The target is an acetyltransferase from Blastochloris viridis: MVSATGLKLPEDLTARGFAVRGESDTDRPALELLYIADRWAELAHTDWTDAAKTAFLADQARLQRVHYAACYPGADRLVLKHHGAPVGRLCLAREAANWRIVDILLAPQLRNGGIGTALLRVICADAAMNGASVSIHVMASNPALRLYRRLGFRKVTQDSLYWAMEWRAASPA

The starting binder is a 66-residue minibinder: MTKEELKKLFKKFNKELYKAYVESVKIREEKASSEKELEDLESELYKVYRRAIILLIEVKEELEEE

The predicted pose of the binder on its target:
């Protein structure tokens, strides 16, 4: 819980009912629904029933949690809440010199309202205060790449599916 | 390969992906010999299915360009 309180949203967002909290077991059903909504279009090409798509994506949401716990055991699992309801998820591994955004997911209705920008700015500002860079792996086809570039993330490497991007505070000298 | 042949392979692959998913559920229900083995299997299954879905999206996009 203490590590989850290290991210402080701007007052204009908290006045609107937004908060970042540590993930609890009671958040899991809502986070599963967010995952299903986020990935639904990726299965549009299939002739699977809606029930099959739902079951598959619910399982994928659980497998993703297992996968991240195995790969990033020290990462903080954080939830963006709006008036107490989960509307986003952030998995953040904060090491001394580098903070890694393992995963960031927002409800679709929030994606064009500046919330993602605000979260990324908070993360980058806090990392800078701690002398850390920020890294993320993002799919090459992800439209959020424009946002990361605008905020100052730079591509450092890539493979066939993902770009590794890094943000670092500008030197005043 | 012709566009029609690619469409047929695309449909076949989607069906085989679903079958593989169903089998993976059965294997996990039979339990690996340890919690570590189950975690390793589940981590690999996540990656395999993510990769398969991304590749299918790419193929679909190529089919729709023409």
């Amino acid at each position: 819980m203490v590590s989850a309180t290290g991210l402080k949203l701007p007052e204009d967002l908290t006045a609107r009912g937004f908060a970042v909290r540590g993930e609890s077991d009671t958040d899991r059903p809502a986070l599963e629904l967010l995952y299903i909504a986020d990935r639904w279009a990726e299965l549009a090409h299939t002739d699977w029933t809606d029930a099959a798509k739902t079951a598959f994506l619910a399982d994928q949401a659980r497998l993703q949690r297992v996968h991240y716990a195995a790969c990033y055991p020290g990462a903080d699992r954080l939830v963006l809440k709006h008036h107490g309801a989960p509307v986003g998820r952030l998995c953040l591994a904060r090491e001394a010199a580098n903070w890694r955004i393992v995963d960031i997911l927002l409800a679709p209705q929030l994606r064009n309202g500046g919330i993602g920008t605000a979260l990324l700015r908070v993360i980058c500002a806090d990392a800078a205060m701690n002398g850390a860079s920020v890294s993320i792996h993002v799919m090459a086809s992800n439209p959020a790449l424009r946002l990361y570039r605008r905020l100052g993330f730079r591509k450092v490497t890539q493979d066939s599916l993902y770009w590794a991007m890094e943000w670092r505070a500008a030197s005043p000298a | 390969m012709t566009k029609e042949e690619l469409k047929k392979l695309f449909k076949k692959f989607n069906k085989e992906l679903y079958k593989a998913y169903v089998e993976s559920v059965k294997i996990r229900e039979e339990k690996a010999s340890s919690e570590k083995e189950l975690e390793d299997l589940e981590s690999e299954l996540y990656k395999v299915y993510r990769r398969a879905i991304i590749l299918l999206i790419e193929v679909k996009e190529e089919l729709e360009e023409e």

The site is mostly helical. The binder's first helix runs past the target's H45–W48 loop and along its A55, F56 and D59. The second reaches the target's E42, its stretch from Q60 to H67, and its strand residue M139. Nothing here was made or tested: all structures and binding effects are computed.

We begin with Y21→L, Y46→N and R50→Q. Binder Y21 lies against target F56 and D59 and hydrogen-bonds to the A55 backbone. Binder Y46 touches target L63, Q64 and H67, and R50 forms a salt bridge with target E42. Predicted binding is greatly diminished, so the starting binder remains the current lead. The variant has no reliable pose, though losing two rings and a charge pair at once is a plausible cause.

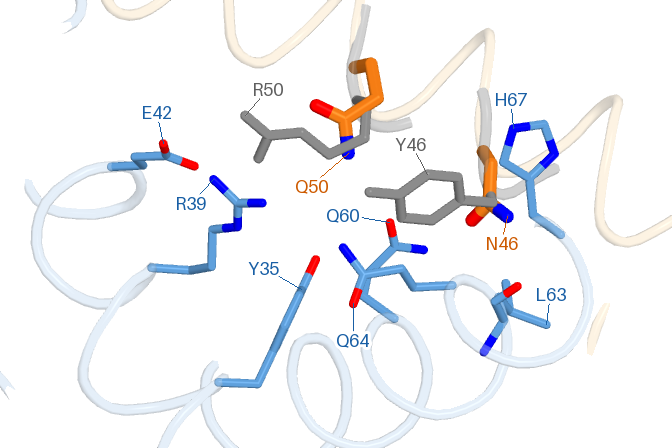
R50→Q and Y46→N laid onto the earlier pose near target R39, E42, L63 and H67, with old side chains gray, new ones orange and target residues blue. Here and below, any dashes link polar atoms that lie close in one sampled model; the text follows the consensus of the predictions, so the two can differ.

The next design combines Y18→F, R28→Y and R51→S. Binder Y18 rests on target W48 and A52, R28 pairs with target D59, and R51 touches target L161. The computed direction for binding is sharply downward. With no trustworthy pose to inspect, the forfeited salt bridge to D59 is only a suspect.

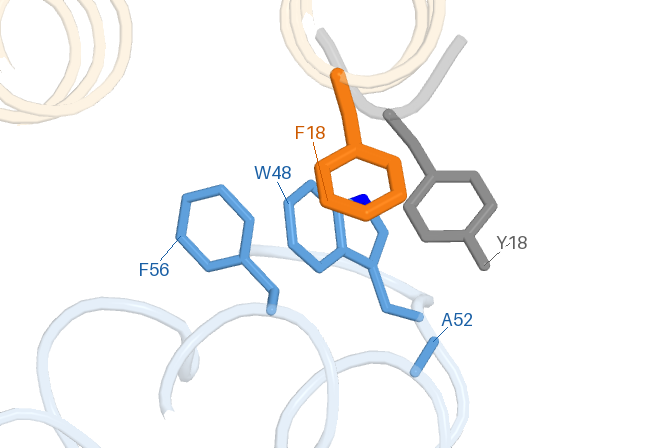
Y18→F laid onto the earlier pose beside target W48, A52 and F56.

Now come L45→F, Y46→W and K60→D. Binder L45 grazes target L63, Y46 hydrogen-bonds to target Q64, and K60 leans on target H45. Modelled binding seems far weaker than for the current lead, and the binder's placement is again uncertain. Two enlarged neighbors may crowd the target helix.

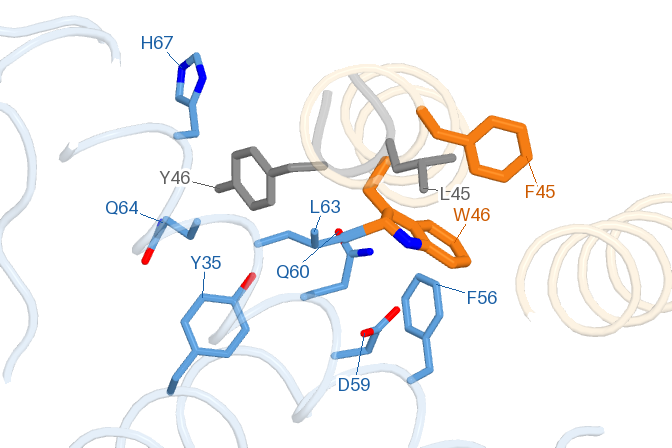
Y46→W and L45→F near target Q60, L63, Q64 and H67.

Y21→F removes just the hydroxyl that bonds to the backbone of target A55. Predicted binding comes out stronger, making this the current lead. The ring now sits against target A55, F56 and D59, and binder Y49 picks up target Q60. A hydroxyl must shed water to enter an interface, and this one's hydrogen bond may not have repaid that cost.

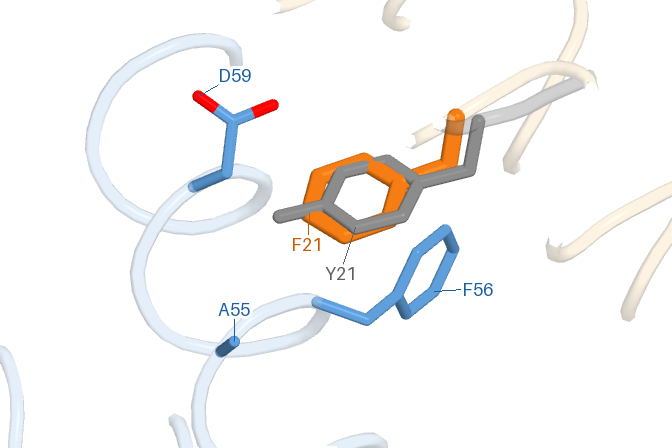
Y21→F beside target A55, F56 and D59.

On that background come N14→S, Y18→L and K47→V. The old side chains touch the target at T46, at W48 and A52, and at H67, respectively. Computed binding improves, and all three swaps carry forward. The smaller residues keep those partners, S14 makes a backbone hydrogen bond with target W48, and binder S43 adds one with target H67. Compact side chains may let the helices settle closer, but the credit cannot be divided.

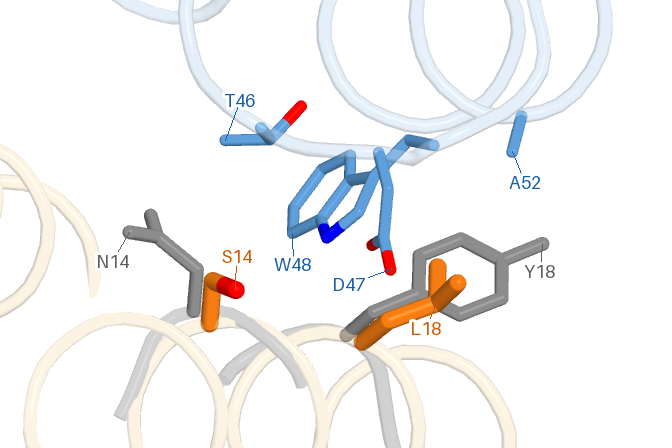
N14→S and Y18→L near target T46, D47, W48 and A52.

Here we examine F21→K, E42→I and Y46→F. Binder F21 covers target A55, F56 and D59, binder E42 pairs with target R62, and Y46 bonds to target Q64. Predicted binding is severely reduced, and the lead stays. No dependable pose emerges. The swaps put a charge on a largely nonpolar patch and remove two polar links, any of which could hurt.

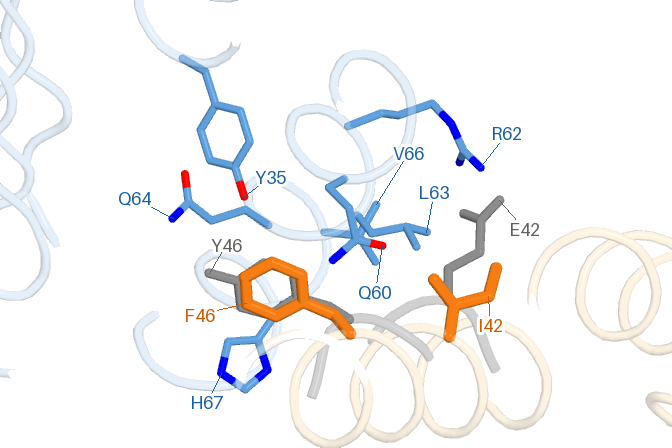
Y46→F and E42→I near target R62, L63, Q64 and H67.

Next are F10→Y, Y49→N and I53→V. Binder F10 touches target H45, Y49 touches target F56 and Q60, and I53 meets target E42, L43 and F56. The modelled trend is upward, and this design becomes the current lead. Y10 also reaches target T46, N49 hydrogen-bonds to target Q60, and V53 keeps all its partners. Binder L45 and Y46 gain target L63 and Q60, respectively, while R28 leaves L63. Trimming the second helix may seat it more snugly, though no swap is isolated.

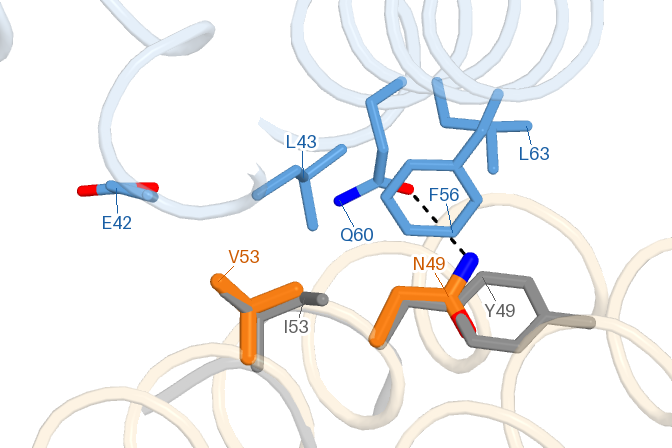
I53→V and Y49→N beside target E42, L43, F56 and Q60.

Then come L17→F, V25→K and R28→Q. Binder L17 nestles against target W48 and F56, V25 has no lasting contact, and R28 pairs with target D59. Predicted binding seems far below the lead's. F17 keeps the same partners, while Q28 loses touch and K25 takes over the salt bridge, close to the target's positive R62. Some contacts with target H67 also vanish. A salt bridge moved along the helix may be a poor substitute, or the new ring may be too bulky.

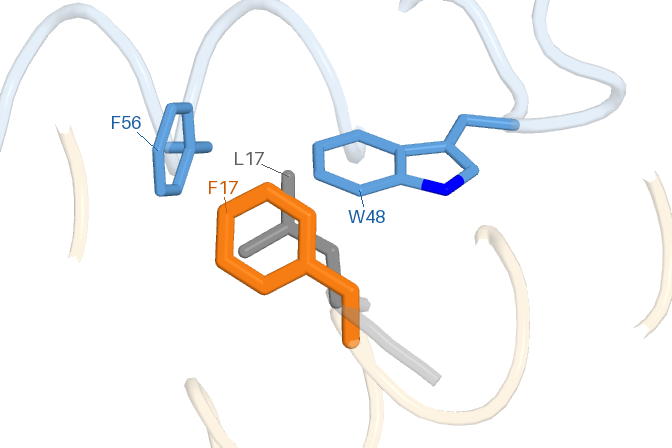
L17→F beside target W48 and F56.

Another design tries R28→K, N49→G and I54→L. Binder R28 pairs with target D59, N49 bonds to target Q60, and I54 lies on target M139 and L161. Computed binding comes out much weaker. K28 keeps the salt bridge and L54 adds target Y162, but G49 hardly reaches the target, and binder L45 and Y46 lose their recent gains. Glycine is a reasonable suspect, since it removes a side chain and tends to loosen helices.

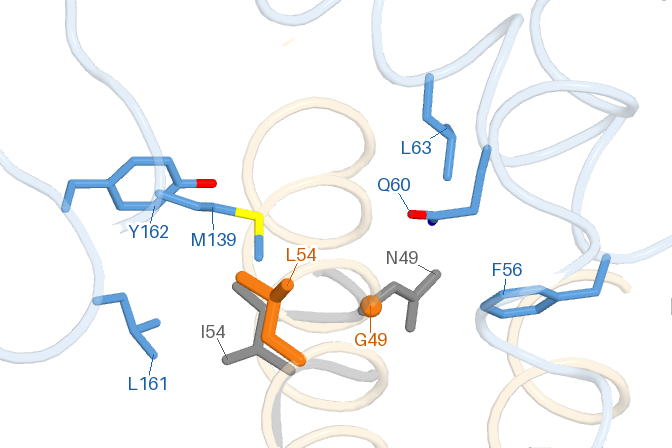
I54→L and N49→G near target F56, Q60, M139, L161 and Y162.

E39→A shortens a binder residue that rests on target V66. Predicted binding remains comparable, and the lead is unchanged. Alanine only brushes V66, and binder Y46 slips off target Q60, suggesting that neither contact matters much.

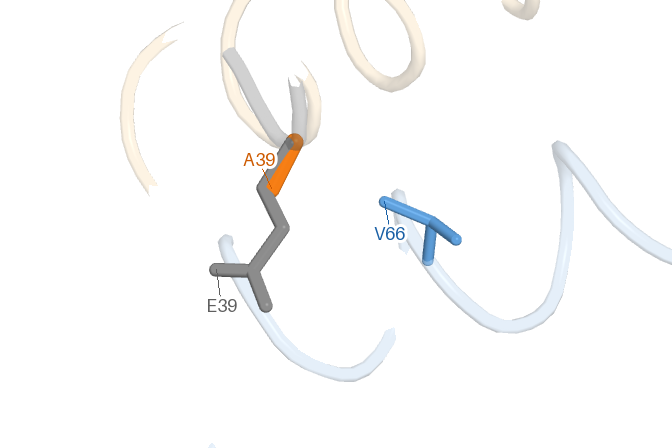
E39→A beside target V66.

Now consider K11→Q, F21→L and K60→I. Binder K11 skims target D47, F21 covers target A55, F56 and D59, and K60 touches target H45. Modelled binding is heavily diminished. Yet L21 and I60 keep their partners, and binder Q11 and E64 both gain hydrogen bonds to target H45. The contacts do not explain this loss.

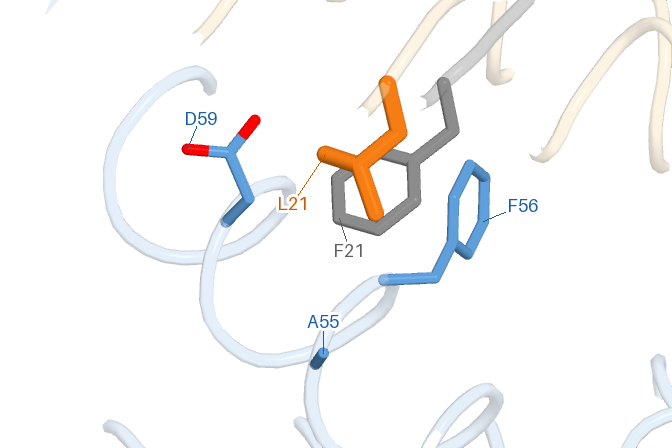
F21→L beside target A55, F56 and D59.

The same positions next receive K11→I, F21→A and K60→P, replacing the lysines near target D47 and H45 and the ring on target F56. Predicted binding heads steeply downward. I11 just brushes target H45, A21 and P60 make no lasting contact, and binder Y10 leaves the target's loop, although binder E58 gains a hydrogen bond to target S141. Alanine probably leaves a gap, and proline, lacking a backbone NH, may distort the helix.

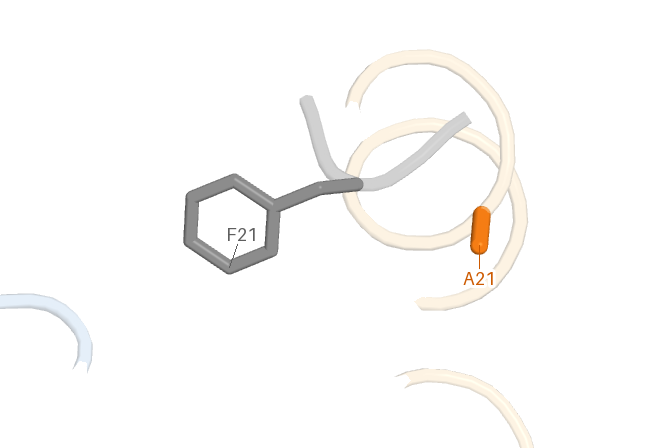
F21→A, with the old binder laid onto the new pose and no target residue close enough to draw.

With L18→M, Y46→T and I54→M, the old contacts are target W48 and A52 for L18, target Q60, L63, Q64 and H67 for Y46, and target M139 and L161 for I54. Computed binding seems weaker than the lead's. Both methionines keep their partners. T46 hydrogen-bonds to the backbone of target L63 but misses Q60 and Q64, and binder S43 and V47 no longer press against target H67. Threonine is probably too short to span this surface.

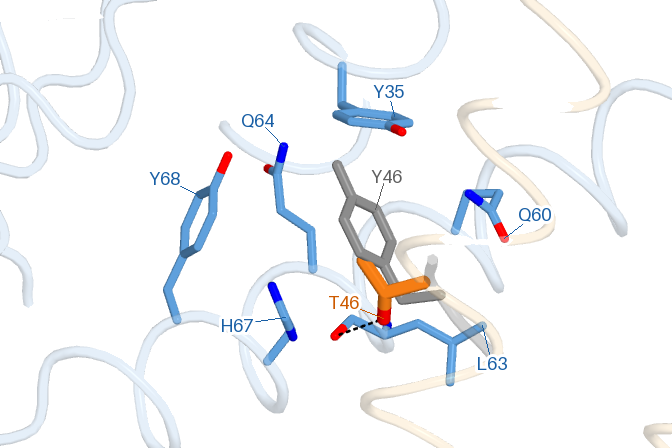
Y46→T near target Q60, L63, Q64 and H67.

V25→K is tried alone, at a binder position with no persistent target contact. Predicted binding comes out weaker. The lysine touches target D59 but forms no salt bridge. It may pay to shed water with little in return, and it adds positive charge near binder R28. This swap could therefore account for part of the earlier triple's loss.

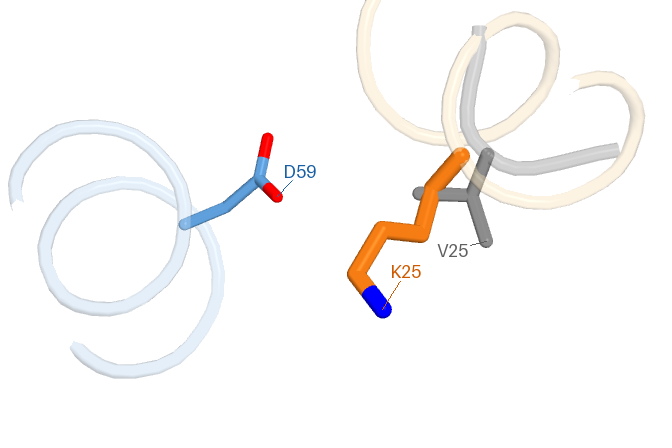
V25→K beside target D59.

Next come K15→M, F21→A and V47→S. Binder K15 grazes target W48, F21 covers target A55, F56 and D59, and V47 touches target H67. Modelled binding deteriorates. M15 stays peripheral, A21 retains only target F56, and S47 scarcely reaches H67. Thinner nonpolar contact on both helices is the likely reason.

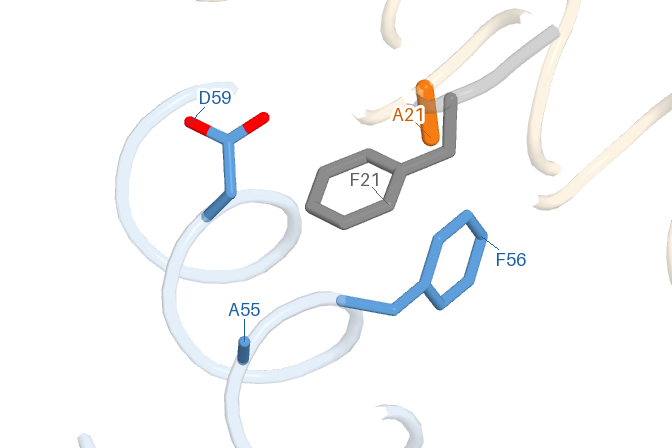
F21→A beside target A55, F56 and D59.

Here we look at S14→E, L18→F and N49→L. Binder S14 meets target T46 and W48, L18 lies on target W48 and A52, and N49 touches target F56 and bonds to Q60. Predicted binding is essentially unaffected, so the lead stays. E14 bonds to the backbone of target D47 but approaches its negative charge, while binder K11 gains a salt bridge with it. F18 keeps its partners, and L49 loses Q60. Gains and losses may cancel.

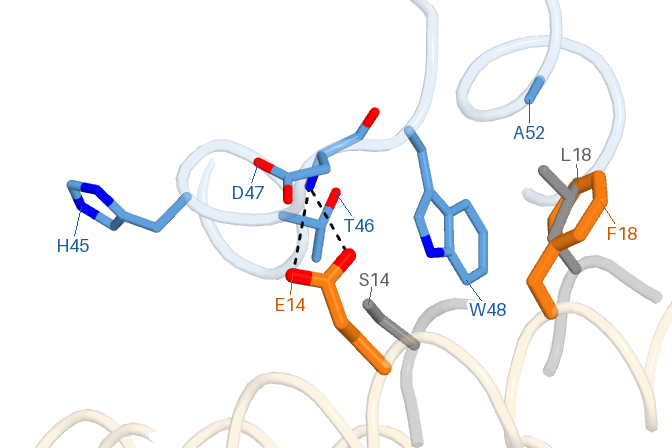
S14→E and L18→F near target T46, D47, W48 and A52.

The best design overall carries F10→Y, N14→S, Y18→L, Y21→F, K47→V, Y49→N and I53→V. It has a confidently modelled interface and is predicted to bind far better than the start.

Its sequence is: MTKEELKKLYKKFSKELLKAFVESVKIREEKASSEKELEDLESELYVVNRRAVILLIEVKEELEEE

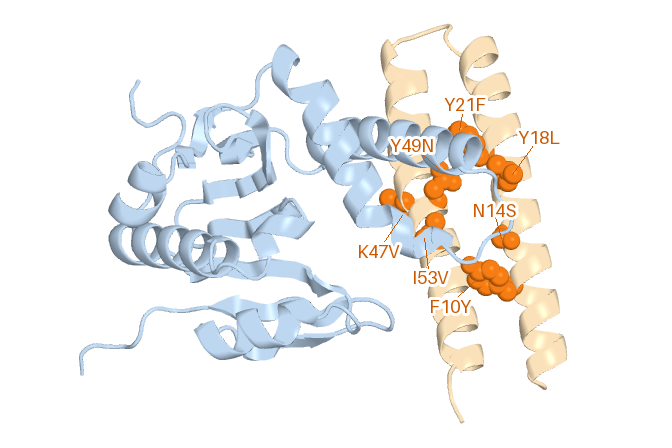
The whole final complex, with the target pale blue, the binder pale orange and side chains that differ from the start as orange spheres.

So what does this target want? The predictions favor a nonpolar ring at binder position 21 against target A55, F56 and D59, with phenylalanine over tyrosine the only gain traced to a single swap. They also favor tyrosine at binder 46, spanning target Q60 to H67. Every design replacing it fares worse, though always with other swaps aboard.

Around those rings, the favored binder has Y10 and S14 on the target's loop, leucines at 17 and 18 on target W48, and compact residues on the second helix: V47 on target H67, N49 by target Q60 and V53 on target L43 and F56. Positions 14, 18 and 49 show some latitude, and 39 tolerates alanine. The best design also keeps salt bridges from binder R28, E42 and R50 to target D59, R62 and E42, respectively, though none is tested alone.

The predictions argue against lysine at binder 25 and, less directly, against smaller or charged residues at 21, glycine at 49 and replacing K60 beside target H45. Extra hydrogen bonds alone do not ensure better computed binding.